The surface this nanobody covers on LpqN, a Corynebacterium lipoprotein, is a largely hydrophobic stretch of beta sheet bordered by a helix and loops. Every structure and binding outcome described here is computed rather than measured.

Target sequence: MNVIAYDKSISEAPLANATAQLEQCSAMTVEVAGITQNVTTEQRPFEADASDGYAMVQTTESGDGAPLQVYTTVAEKNGVIVTIGVSTADEASIQAVNDTLDMILERV

Starting nanobody, numbered sequentially along the chain: EVQLVESGGGLVQPGGSLRLSCAASGRTFNLKQLGWYRQAPGKGRELVAGINVLVGMKGYADSVKGRFTISRDNAKNTLYLQMNSLRPEDTAVYYCAFGSVPLPFPGPVPYDYWGQGTLVTVSS

Modelled complex:
């Protein structure tokens, strides 16, 4: 789990636009060191005490055939952007990220 | 803050090539995601190509894979999109976008800054 917090840029529309873009669902082909992978991005529910935010799961196949998943949430409150991610997306890990986000948002 | 200016759009025949440029100015040190979007008439914006800044990982939509190449010149704060083997369905307004939210993979995420767009028309 990694947590990043920083001051918002001057744009007040970007998180709302990202939510609309996620509803269109994306599949991308990515290349790293000559290795090609397919990555999908799917929206997940976002329910936090924030002025704006979103949550998503990015999924790709690993070399073992098991999916690699990353859950990411982004929230804005009081001019601060908080990003939390974890490199697994089982429900217990998602709940832990969301609980951590709630705790941070109470203090911003 | 950050200003983005696209250039390089125009009219081209099917099978032709164009290179789009996106010049960035201002405070660009906190940018983590770079991307090109396009919007065809009557349609929503779609992410065409992206770069994760931390690793330099490039991603492409299936519709352009093998034909388009995204790249950046860090010294000039410029993002490029090389578009080859253009087709009529590539006709759209192309927008560059820069965002401060890090992601492990390129994807459709909140972008903080957008250019005004450059029109690409592919027609015989």

The binder's CDR3 loop spreads over the sheet, while its Lys58 and Tyr60 form backbone hydrogen bonds with target Glu31 and Thr29. Each candidate is made from, and compared with, the best design so far: the baseline.

What do Gly107→Leu and Val109→Gly do in CDR3?

Prediction: Binding is essentially unchanged. Leu107 rests against target Thr41 and Met56, where glycine made little contact, but position 109 gives up its own contact with Met56. The pose shifts, and gains and losses elsewhere may also cancel. The starting design remains the baseline.

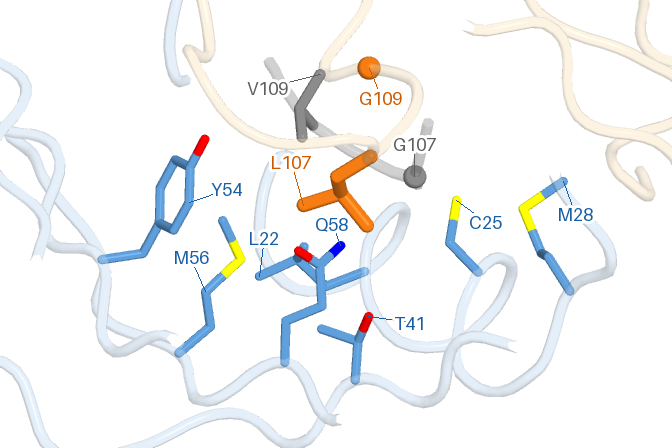
Gly107→Leu and Val109→Gly, with old side chains gray, new ones orange and target residues, including Thr41 and Met56, blue. Each close-up shows one of several predicted models, with close polar atoms joined by dashes; some don't hold up in repeat predictions, and the text doesn't count them.

How about Pro108→Val with Tyr111→Lys, also in CDR3?

Prediction: This candidate is predicted to bind far worse. Pro108 lies against target Ser26 and Thr41, and Tyr111 grazes target Pro14. With both replaced, no reliable pose emerges, perhaps because proline's ring helps shape the loop.

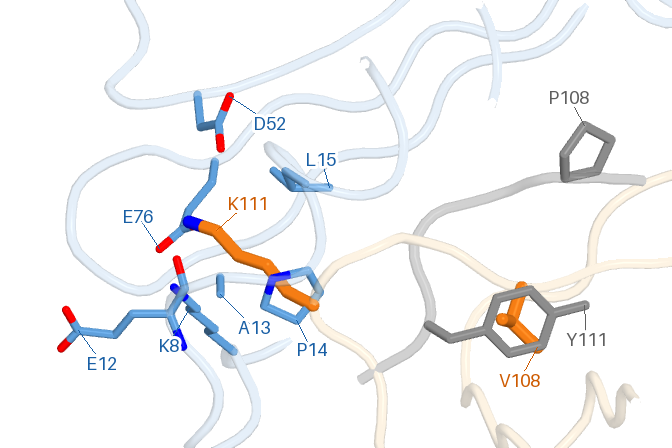
Pro108→Val and Tyr111→Lys overlaid on the baseline pose, with target Pro14 and Leu15.

What follows from Pro104→Ile and Val109→Pro in CDR3?

Prediction: Predicted binding is greatly improved, and both mutations enter the baseline. Ile104 keeps the contact with target Val70. Where Val109 touched target Met56, Pro109 nestles against Ala18, Gln21 and Leu22 on the target helix, and its backbone hydrogen-bonds to target Tyr54. A compact, rigid ring plausibly suits this junction of helix and sheet, but the whole pose shifts, and neither mutation can take sole credit.

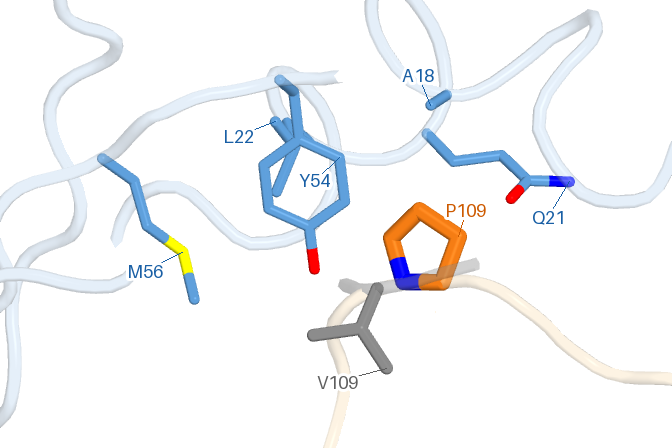
Val109→Pro with target Ala18, Gln21, Leu22, Tyr54 and Met56.

What happens with Gly59→Phe in CDR2 and Val101→Pro in CDR3?

Prediction: Modelled binding is sharply reduced, with no convincing placement. Gly59 skims target residues Met28 to Val30, and Val101 contacts target Ile81 and Thr83. A bulky ring might crowd the neighbouring backbone pairing, or proline might distort CDR3.

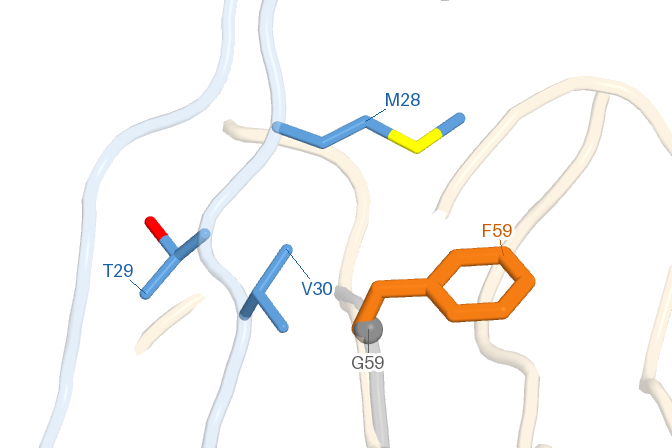
Gly59→Phe beside target Met28, Thr29 and Val30.

How does CDR3 respond to Leu103→Val and Phe105→Ala?

Prediction: Much worse binding is expected. Leu103 only brushes the sheet, but Phe105 covers target Val30, Val39 and Gln58. Alanine cannot span that surface, which may be why the candidate finds no dependable pose.

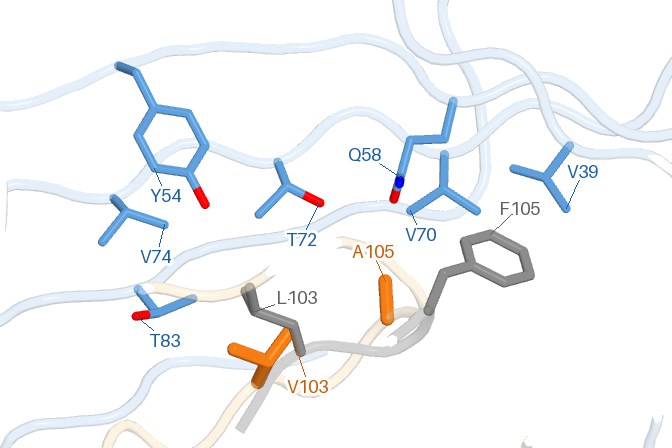
Leu103→Val and Phe105→Ala overlaid on the baseline pose, with target Val39, Gln58 and Thr83.

What comes of Ile104→Val and Pro109→Arg in CDR3?

Prediction: Predicted binding is about the same, so the baseline stays. Val104 loses steady contact with target Val70, and Arg109 only grazes target Ala18 and Tyr54. Binder Pro106 may compensate, picking up target Met28 and Val30 plus a backbone hydrogen bond to Gln58. The loop seems able to redistribute its contacts.

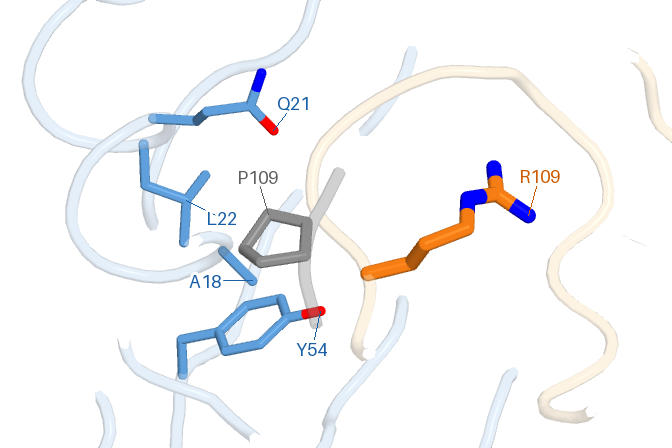
Pro109→Arg with target Ala18, Gln21, Leu22 and Tyr54.

What if CDR3 takes Leu103→Lys, Phe105→Tyr and Gly107→Asn?

Prediction: Computed binding falls steeply, leaving the pose uncertain. In the baseline, Leu103 lightly touches the sheet around target Val74, Phe105 lies on target Val30 and Val39, and Gly107 sits near target Cys25 and Met28. Every replacement adds polarity, and burying polar groups without partners is generally costly.

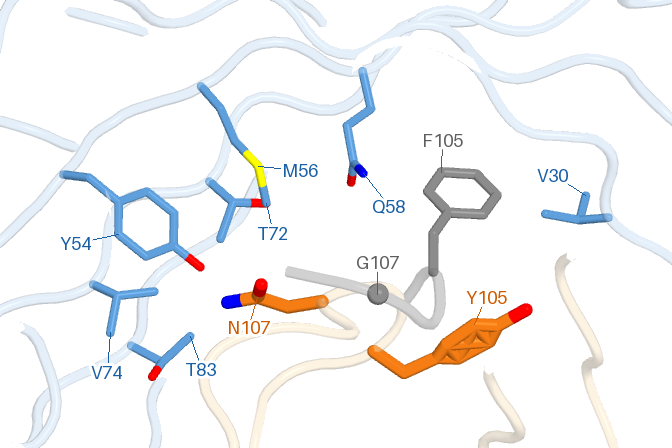
Phe105→Tyr and Gly107→Asn overlaid on the baseline pose, with target Val30, Met56 and Gln58.

How do Phe105→Trp and Pro109→Phe fare in CDR3?

Prediction: The pair is predicted to bind much worse and cannot be placed reliably. Phe105 already fits against the target sheet and Pro109 against the helix. Larger rings may overfill those spaces, however well their hydrophobicity matches.

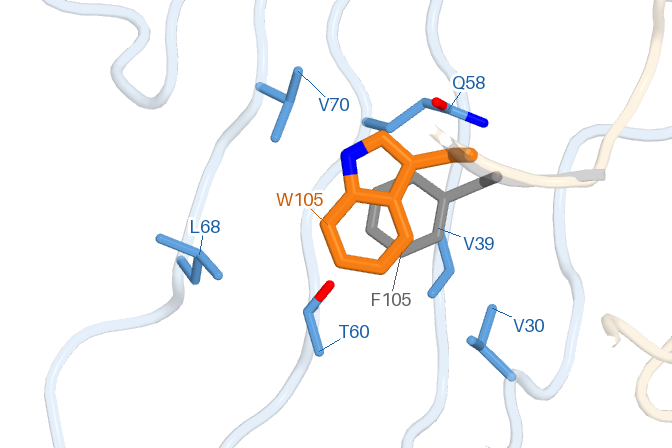
Phe105→Trp with target Val30, Val39, Gln58 and Thr60.

What is the effect of Pro108→Leu and Pro110→Asp in CDR3?

Prediction: Expected binding is greatly reduced, and no clear pose remains. Baseline Pro108 contacts target Leu22 and Met56, while Pro110 meets target Pro14 and Leu15. Removing two backbone constraints could be responsible, as could bringing a charge to a nonpolar patch.

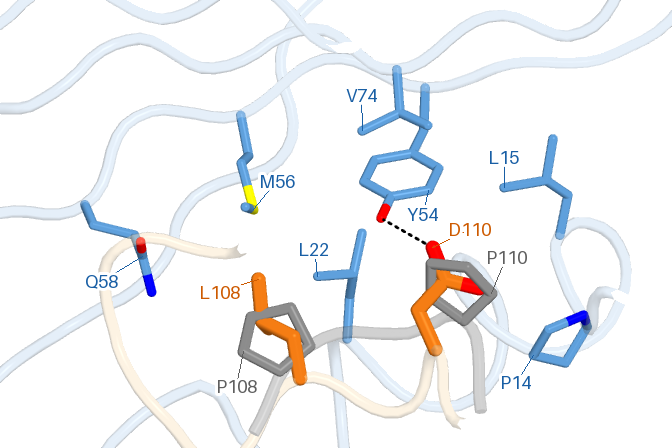
Pro108→Leu and Pro110→Asp with target Pro14, Leu15, Leu22 and Met56.

And Pro108→Asp with Asp112→Trp in the same loop?

Prediction: Far worse binding is predicted, without a trustworthy pose. Aspartate seems a poor match for Pro108's hydrophobic partners, target Leu22 and Met56. Asp112 scarcely reaches target Ser11, though a bulky tryptophan there could also interfere.

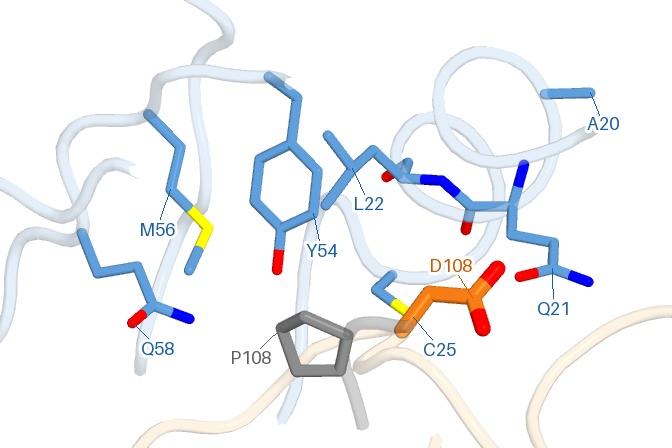
Pro108→Asp overlaid on the baseline pose, with target Gln21, Leu22 and Met56.

Where do the CDR3 mutations Pro110→Arg and Asp112→Glu lead?

Prediction: Predicted binding is strongly reduced, and the placement is unclear. Glutamate preserves the charge at a marginal contact with target Ser11. The likelier cause is therefore replacing Pro110, which sits on target Pro14 and Leu15, with a long, charged side chain.

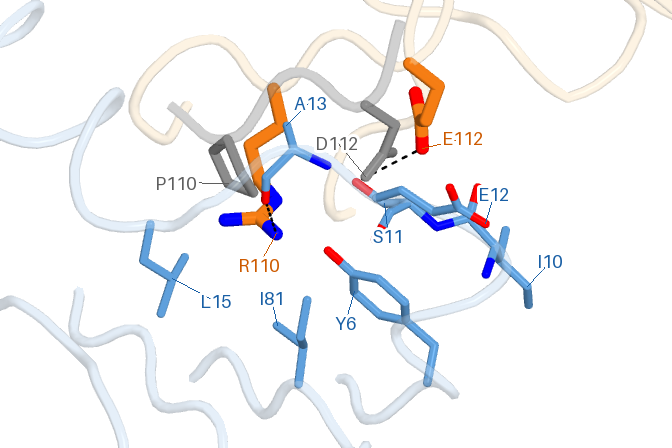
Pro110→Arg and Asp112→Glu with target Ile10, Ser11 and Leu15.

What about Lys58→His and Gly59→Gln in CDR2, with Ile104→Phe in CDR3?

Prediction: This combination is expected to bind far worse. Lys58 pairs with target Glu31 through its backbone, Gly59 skims the same strand, and Ile104 touches target Val70. Added bulk could disturb either site, but with no credible pose the cause stays open.

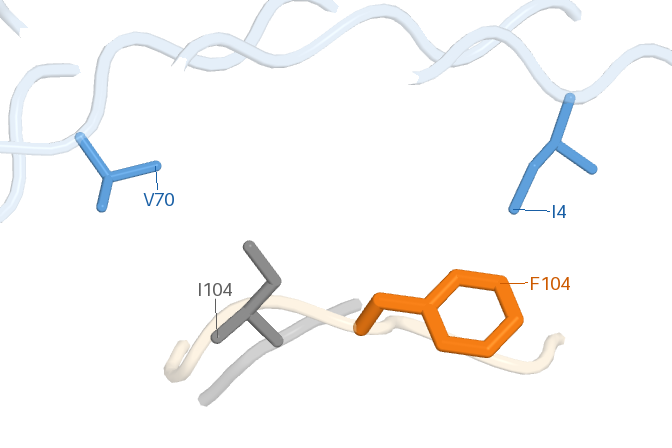
Ile104→Phe with target Ile4 and Val70.

How do Gly107→Arg and Asp112→Lys play out in CDR3?

Prediction: Modelled binding drops heavily, with no settled pose. Gly107 only grazes target Cys25 and Met28, as Asp112 does target Ser11, so lost contacts explain little. Arginine may be hard to accommodate in glycine's place.

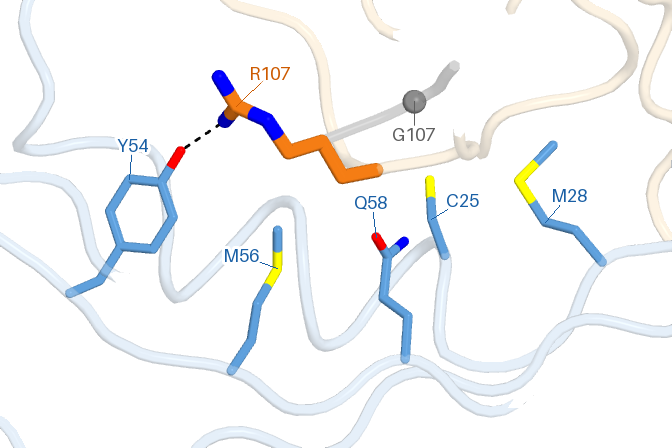
Gly107→Arg with target Cys25, Met28 and Met56.

What results from Leu31→Ala in CDR1, Gly56→Asp in CDR2 and Pro108→Tyr in CDR3?

Prediction: Predicted binding is improved, and all three mutations join the baseline. Tyr108 keeps proline's contacts with target Leu22 and Met56, adds Gln21 and Thr41, and hydrogen-bonds to Ser26 and Thr41. A ring tipped with a hydroxyl appears to suit this partly hydrophobic, partly polar site.

Position 31 has no steady contact before or after, and position 56 stays peripheral, so tyrosine is the likeliest contributor, though it is not tested alone. Elsewhere, binder Tyr111 gains a backbone hydrogen bond with target Pro14, while binder Leu47 loses its packing.

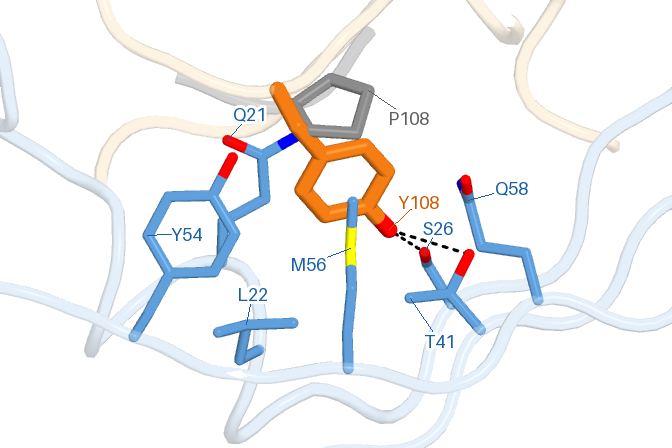
Pro108→Tyr with target Gln21, Leu22, Ser26, Thr41 and Met56.

What changes with Arg27→Asn in CDR1 and Tyr108→Arg in CDR3?

Prediction: The candidate is predicted to bind worse. Arg108 still lies along target Leu22 and Met56, and hydrogen-bonds to Thr41 and the Cys25 backbone. However, the contacts with target Gln21 and Ser26 disappear, along with binder Tyr111's backbone bond and position 27's faint touch on target Ile10. Arginine seems only a partial substitute for tyrosine.

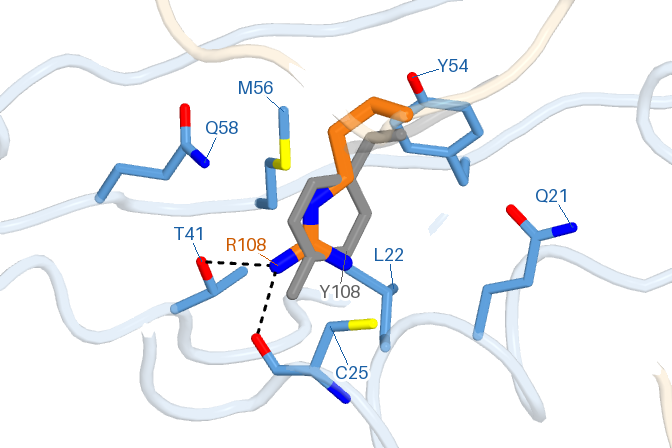
Tyr108→Arg with target Leu22, Cys25, Thr41 and Met56.

What do Leu103→Ser and Tyr108→Phe do in CDR3?

Prediction: Computed binding is greatly reduced, and no reliable pose is found. Phenylalanine lacks the hydroxyl for bonding to target Ser26 and Thr41, while serine offers less surface than Leu103, which now rests on target Thr83. Either loss could matter.

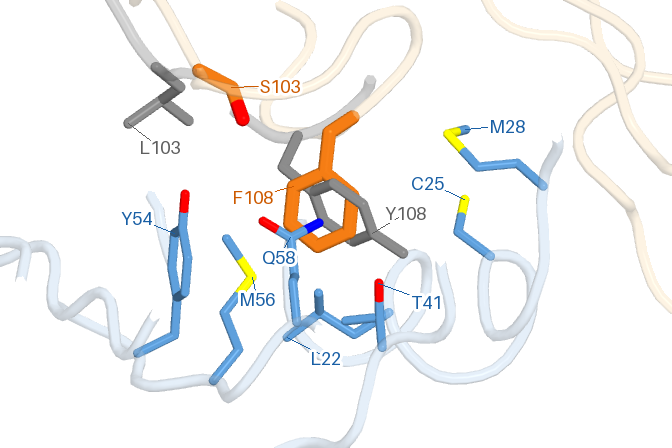
Tyr108→Phe and Leu103→Ser with target Leu22, Thr41 and Met56.

The best design overall carries Leu31→Ala, Gly56→Asp, Pro104→Ile, Pro108→Tyr and Val109→Pro. It is predicted to bind far better than the start, with moderate confidence in its modelled interface.

Final sequence: EVQLVESGGGLVQPGGSLRLSCAASGRTFNAKQLGWYRQAPGKGRELVAGINVLVDMKGYADSVKGRFTISRDNAKNTLYLQMNSLRPEDTAVYYCAFGSVPLIFPGYPPYDYWGQGTLVTVSS

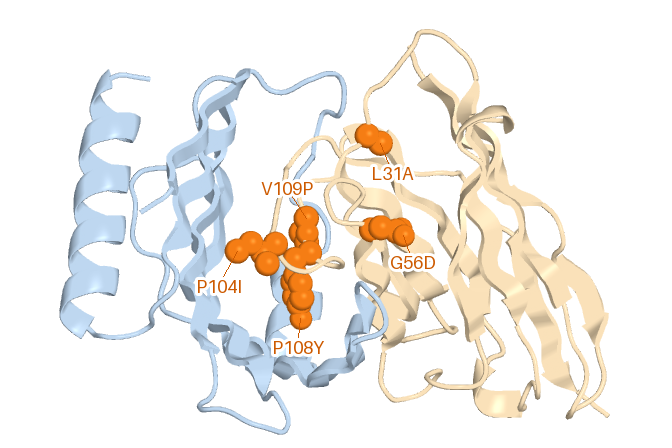
The whole final complex, with the target pale blue, the binder pale orange and side chains that differ from the start as orange spheres.

For this target, the predictions favor a mostly hydrophobic, proline-rich CDR3. Binder Phe105 covers target Val39, Gln58 and Thr60, while the aliphatic Val101 and Leu103 meet target Tyr6 and Thr83. Position 108 does best with tyrosine, which combines packing with hydrogen bonds to target Ser26 and Thr41. Prolines at 109 and 110 fit the target's helix and adjoining loop, although 109 shows some latitude. Outside CDR3, binder Lys58 and Tyr60 hold the target strand through their backbones.

Because the mutations come in groups, the warnings are inferences. The predictions disfavor charge at binder positions 103, 107, 108 and 110, extra bulk at 59, shrinking Leu103, replacing Phe105, and aromatic rings at 104 or 109. They favor side chains sized to the hydrophobic surface, with polar groups placed where the target offers a partner.